Minibinder substitutions against a Flavobacteriaceae lipocalin-like protein

The binder covers a patch of strands and loops on a lipocalin-like domain-containing protein from Flavobacteriaceae, a surface that mixes charged, polar and hydrophobic side chains. All structures and binding outcomes here come from computation, with no experimental measurement behind them.

Target sequence: MKVWYCVFTVCLLLGCGSRVDPGALPQLNGYWEIEKVVFPDGSNKTYEVNTSIDFIEIKGQQGFRKKMQPQFDGTFNTSDDAEQFTVISVKNRLIMRYSNADNHWEETLVEITTDHFQVLSEDGVTYHYKRYEPLEMN

Starting binder, 80 residues: QELDRSASFRRDEAERDAQREFMERKARAIVARILAENGGAAGVSLAVIRRHVQEMAPDMSPEKQNQLAALVLRLLKKRQ

The binder has four helices. Helix 2 runs past target K45, Y47 and T51, helix 3 meets target F72, and helix 4 spans from that ring to target E48 and V49. Each step makes substitutions in the best design so far, initially this starting binder.

The first step is R5L+E13R. According to the prediction, this variant binds no differently from the starting design, which is kept. Binder R5 had rested against target N103 and W105, and binder E13 against target Y127. Neither replacement holds a contact, and binder D17 also lets go of target K45 and Y47. The contacts do not explain why these losses cost nothing.

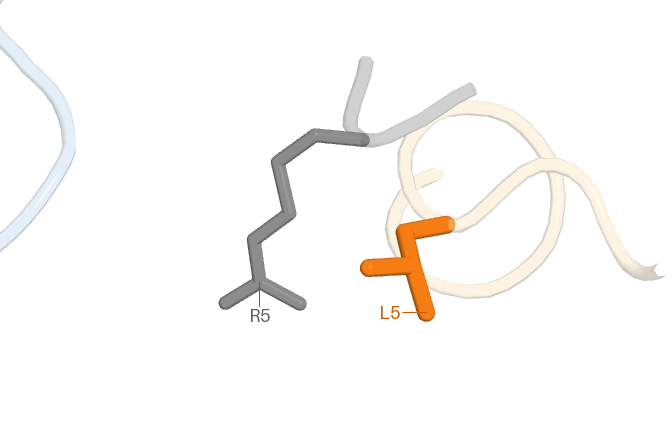
R5L, with the old binder overlaid on the new pose and no target residue near enough to draw; close-ups show old side chains in gray, new ones in orange and target residues in blue. In every panel, a dashed line is a polar contact in that particular model; a bond that most other predictions lack is treated as absent in the text.

Carrying S8P+R20N, the modelled complex appears far more stable, and this becomes the best design so far. Binder R20 had lain against target I34 and Y47, with its positive charge near target K67. The shorter, neutral N20 instead hydrogen bonds to the target backbone at V49 and T51. In the binder's loop, P8 reaches target W105, where serine had no lasting contact. Relieved repulsion, backbone bonding and proline packing could all contribute.

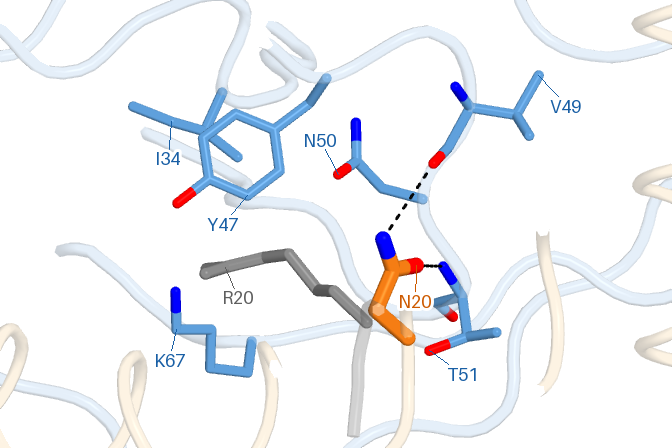
R20N with target I34, Y47, V49, N50, T51 and K67.

The N20I+E21D+R28K variant seems, in the model, to bind less strongly and is dropped. Binder D21 and K28 preserve the salt bridges to target K45 and E48. Binder I20 leans on target Y47, but its hydrocarbon side chain cannot make asparagine's hydrogen bonds, a plausible source of the loss.

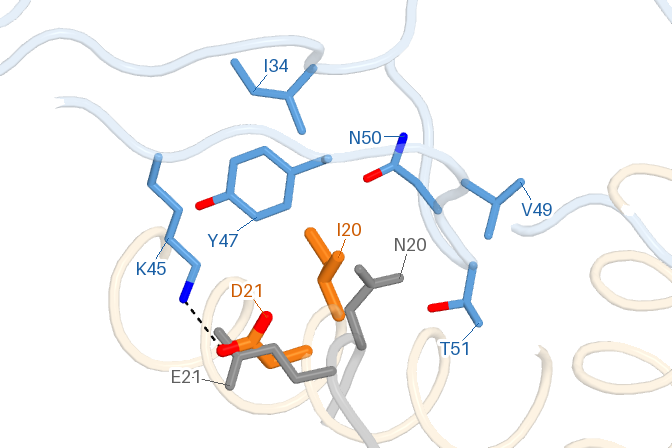
N20I and E21D with target I34, K45, Y47, V49, N50 and T51.

Introduced into the best design so far, R10F+I49M+L75V produces a large predicted loss in binding and is discarded. Binder F10 gives up arginine's salt bridge to target E107 and lies against target S121 and Y127. Binder M49 meets target F72 as isoleucine did. Binder V75 keeps target V49 but, being shorter than leucine, misses E48. The lost bridge and thinner packing are both suspects.

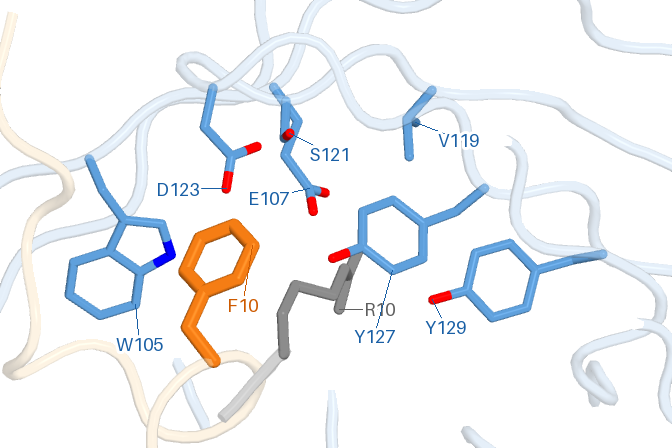
R10F with target W105, E107, V119, S121, D123, Y127 and Y129.

Applied to the best design so far, E21D+R28K is predicted to favor binding, and the pair is carried forward. Binder D21 still pairs with target K45, while binder K28 keeps the bridge to target E48 and now also lies against it. Which of the two helps is unresolved. The same pair lost ground when accompanied by N20I, which singles out the isoleucine as the cause of that earlier loss.

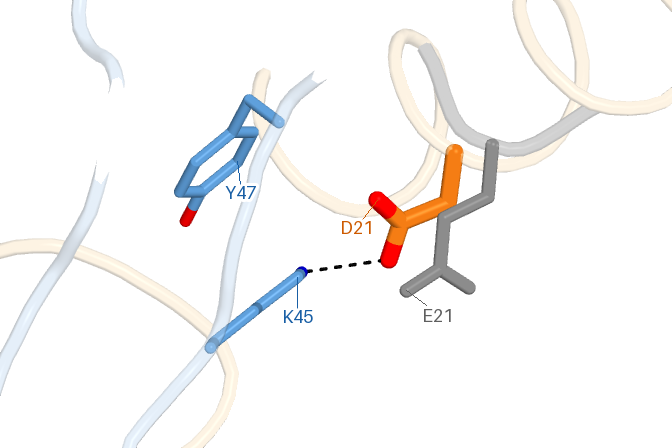
E21D with target K45 and Y47.

With L3K+L46R+N66S in place, predicted binding rises, and this becomes the best design so far. Binder L46 had rested on target F72 and M137; R46 stays on F72 and adds a hydrogen bond to its backbone. Where N66 only grazed the target, binder S66 hydrogen bonds to target Q71 and the F72 backbone, including a bond between the main chains. Binder K3 holds no contact, so the gain probably comes from the polar bonds around the ring.

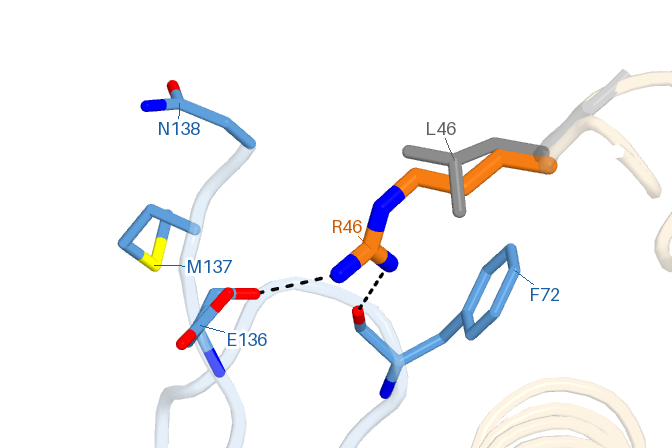
L46R with target F72, E136, M137 and N138.

According to the prediction, L71V+R79V binds worse, and it is set aside. Binder L71 covers target V49, N50 and T51, whereas the smaller valine misses N50. Binder V79 forfeits arginine's salt bridge to target E48. Either could weaken the hold on this loop.

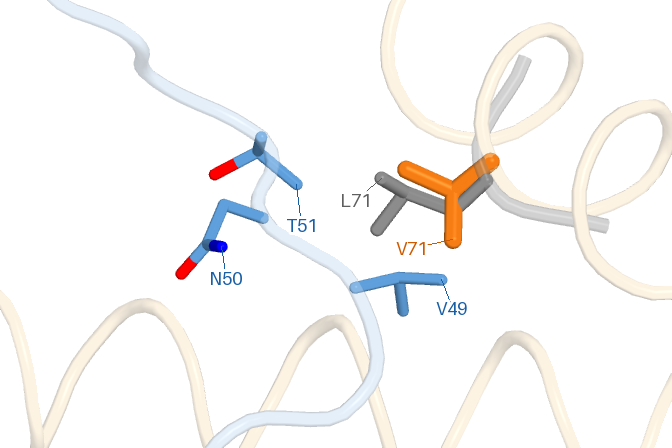
L71V with target V49, N50 and T51.

Carrying D12M+K77R, the modelled complex appears just as stable, so the design stays unchanged. Binder position 12 has no lasting contact with either side chain. At binder position 77, lysine skims target E136 and arginine skims L135 and E136. Both positions look peripheral.

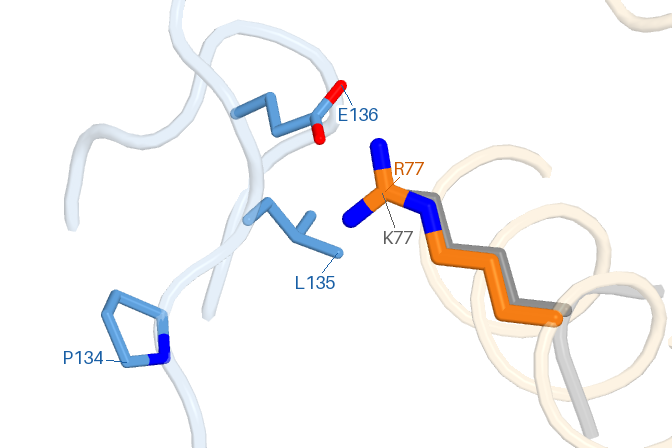
K77R with target P134, L135 and E136.

In the model, R11G+R16E+Q19Y seems to bind about as strongly and is not kept. Binder position 11 stays clear of the target, and position 16 only brushes target K67 whichever charge it carries. Binder Y19 gains contact with target T51 and the binder settles differently, with no net benefit.

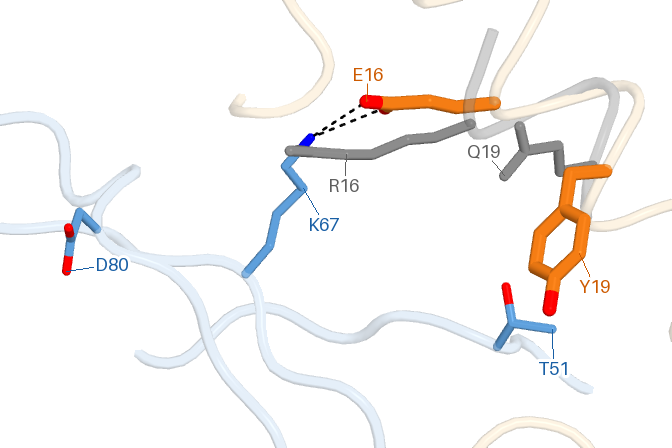
R16E and Q19Y with target T51, K67 and D80.

Introducing R10I+R11G produces no net change in predicted binding, and the best design so far stands. By now neither binder arginine holds the target consistently, and nor do their replacements, so there is probably little to lose. Binder F9 picks up a contact with target F39.

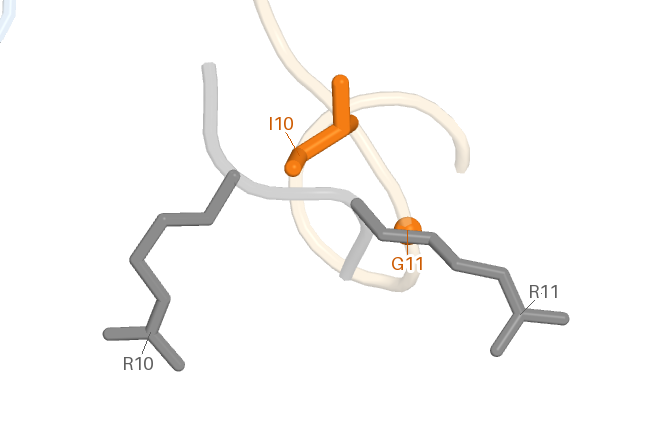
R10I and R11G, with the old binder overlaid on the new pose and no target residue near enough to draw.

R11G+D17Q+Q19Y is computed to be binding-neutral and is not adopted. Binder Q17 replaces aspartate's salt bridge to target K45 with a hydrogen bond, and still bonds to and rests against target Y47. Binder G11 stays out of contact and Y19 again meets target T51. A neutral polar group therefore appears adequate at position 17 in this combination.

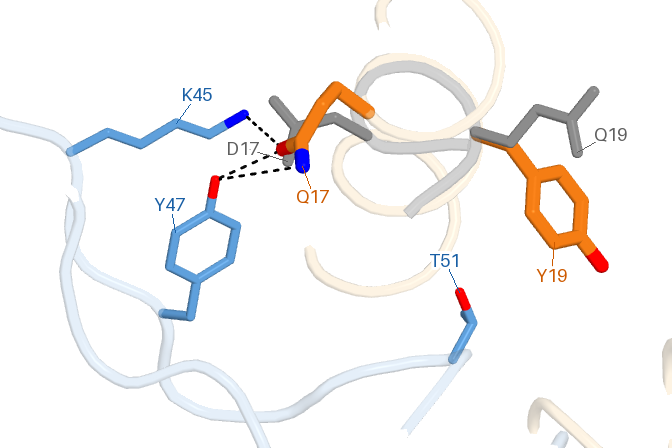
D17Q and Q19Y with target K45, Y47 and T51.

With R10L+K78F+R79L in place, predicted binding stays level, and nothing is carried forward. Binder L10 only grazes target D123. Binder F78 keeps lysine's contact with target E48 without placing a positive charge near target K130, while binder L79 loses the bridge to E48. The effects may cancel, or that bridge may matter little, which would point to L71V as the trouble in L71V+R79V.

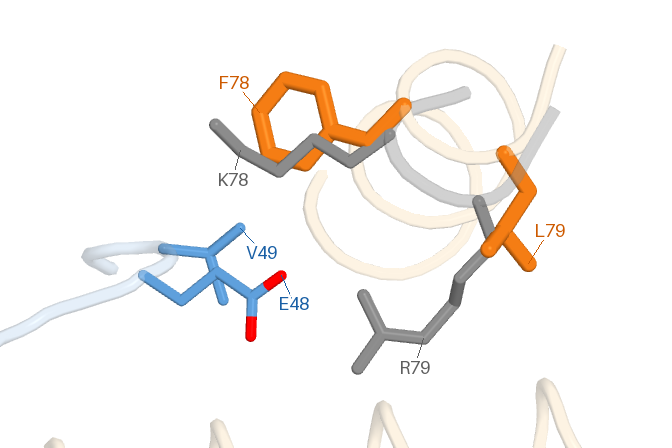
K78F and R79L with target E48 and V49.

According to the prediction, N20I+E24A+A70R binds far worse, and it is rejected. Binder I20 and A24 lose the hydrogen bonds to the target backbone at T51 and E48, respectively. Binder R70, replacing an alanine beside target Q71, contacts target P70, Q71 and F72 and bonds to the backbone at N50 and P70. Yet the binder moves, and its S66 loses the main-chain bond to target F72. N20I has hurt before, and the bulky arginine may add crowding.

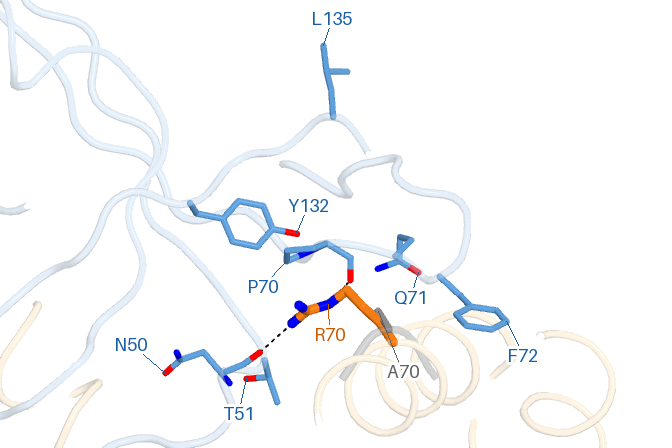
A70R with target N50, T51, P70, Q71, F72, Y132 and L135.

Carrying R10I+R46F+L75R, the modelled complex appears far less stable, and the variant is dropped. Binder F46 touches target F72 and M137 but cannot make arginine's bond to the F72 backbone. Binder R75 forms a salt bridge with target E48, while binder K28 loses its own and E24 loses its backbone bond there. Binder I10 meets target D123; since R10I was tolerated earlier, positions 46 and 75 are the likelier causes.

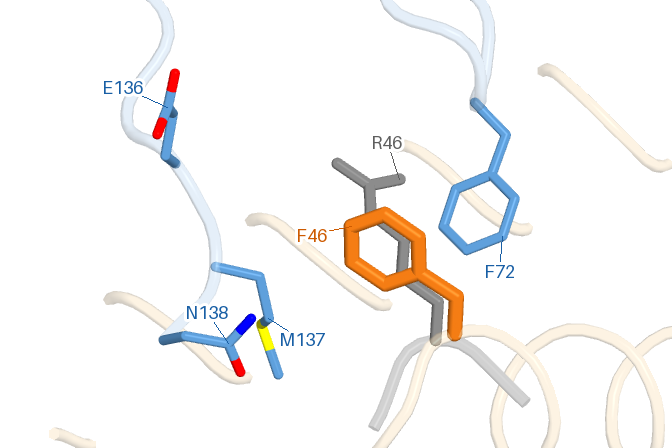
R46F with target F72, E136, M137 and N138.

The E24I+L73M+L75M variant seems, by computation, to bind less strongly and is not retained. Binder M73 meets target F72 and L135 as leucine did. Binder I24 and M75 keep target V49 but release E48, and as the binder repositions, its K28 and R79 lose their bridges to E48 too. This broad retreat from one target residue could explain the result.

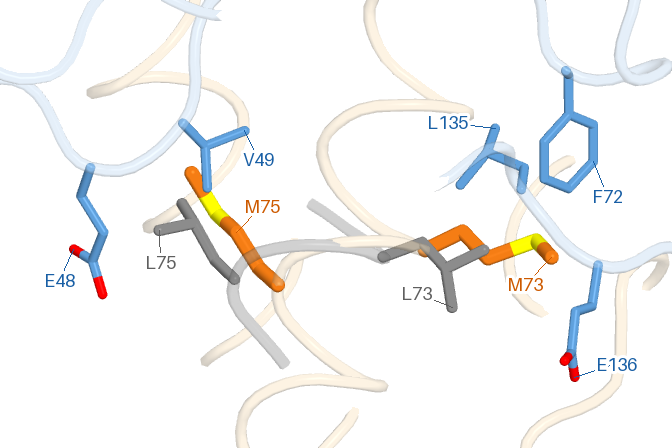
L73M and L75M with target E48, V49, F72, L135 and E136.

Introduced into the best design so far, R10P+K78Q produces no net change in predicted binding and is left behind. Binder position 10 remains out of contact. Binder Q78 removes the charge near target K130 but only brushes target E48 and V49, where lysine had leaned on E48. The binder's placement changes, but lysine appears replaceable here.

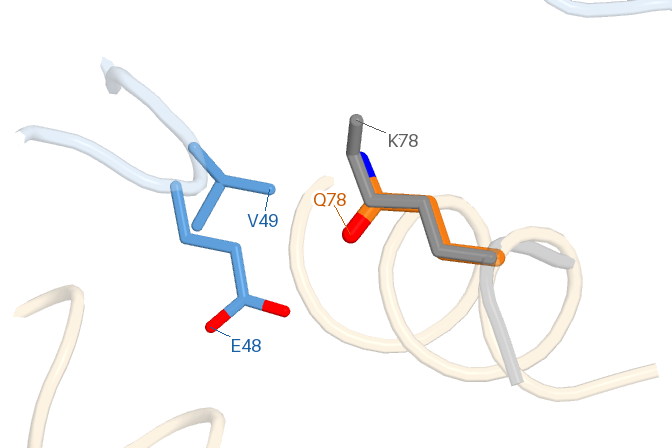
K78Q with target E48 and V49.

Applied to the best design so far, F9M+L71R is predicted to disfavor binding and is discarded. Binder M9 moves from target Y127 to V37 and F39. Binder R71 hydrogen bonds to target T51 and the V49 backbone, but no longer packs against T51, and binder E24 loses its hold on target E48 and V49. As with valine, the result suggests that leucine fits this spot better, though neither replacement was tried alone.

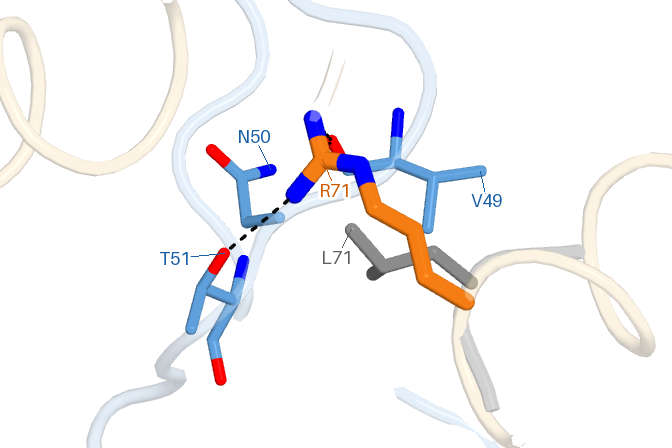
L71R with target V49, N50 and T51.

With M23W+R46Y+L75K in place, predicted binding falls sharply, and the best design so far stands. Binder W23 meets target T51 as methionine did. Binder Y46 stays against target F72 and reaches M137, but bonds to the target backbone at E136 instead of F72. Binder K75 trades leucine's packing for a bridge to target E48. The binder shifts, and its N20 and E24 lose their backbone bonds. A ring at 46 has again come with a charge at 75, so their effects cannot be separated.

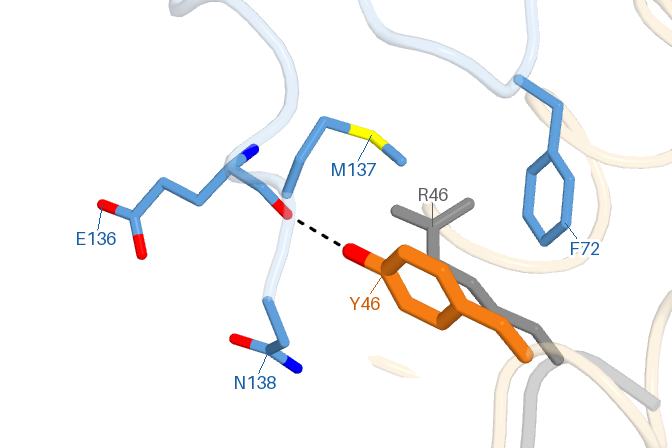
R46Y with target F72, E136, M137 and N138.

According to the prediction, S66M+A70I binds far worse, and it is rejected. Binder M66 lies against target F72 but loses serine's hydrogen bonds to Q71 and the F72 backbone. Binder I70 touches both target residues, while binder I49 loses contact with F72. The larger side chains probably prevent the close approach that those bonds require.

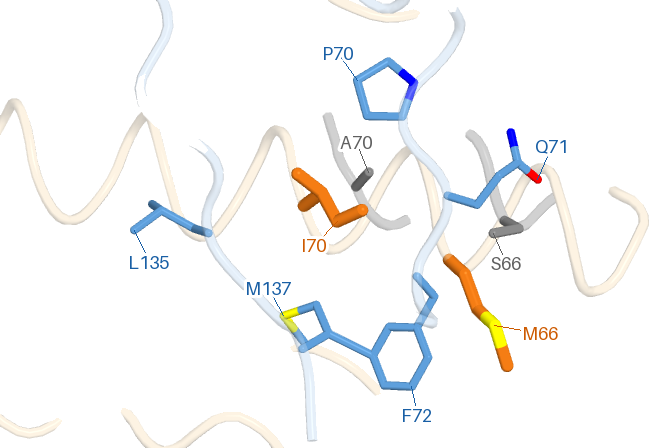
A70I and S66M with target P70, Q71, F72, L135 and M137.

The best design overall carries L3K+S8P+R20N+E21D+R28K+L46R+N66S. It is predicted to bind far better than the starting design, and its interface is modelled with confidence.

Final binder: QEKDRSAPFRRDEAERDAQNDFMERKAKAIVARILAENGGAAGVSRAVIRRHVQEMAPDMSPEKQSQLAALVLRLLKKRQ

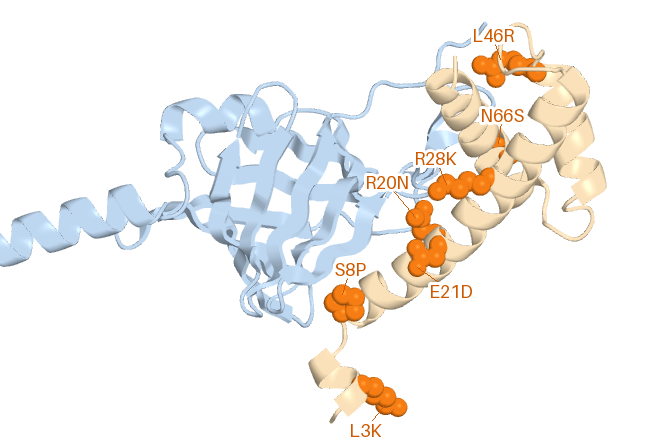
The whole final complex, with the target in pale blue, the binder in pale orange and side chains that differ from the start as orange spheres.

The predictions favor a binder that combines packing with hydrogen bonds to the target backbone in two places. Around target Q71 and F72, they favor arginine at binder position 46, small serine at 66 and alanine at 70, with binder I49, R50, A69 and L73 enclosing the ring. Along target E48 to T51, they favor asparagine at binder position 20, glutamate at 24, and leucines at 71 and 75. Binder D21 and K28 supply salt bridges to target K45 and E48, a polar side chain at 17 serves target K45 and Y47, and binder R74 bridges to target E33, though it was never varied. Binder positions 11, 12, 16, 19, 77 and 78 tolerate the changes tried, as does 10 in the final design.

The clearest substitution to avoid is isoleucine at binder position 20. With less certainty, because the substitutions came in groups, the predictions also disfavor bulk at 66 and 70, aromatic rings at 46, nonpolar side chains at 24, and replacing either leucine at 71 or 75, even when the replacement brings a new hydrogen bond or salt bridge.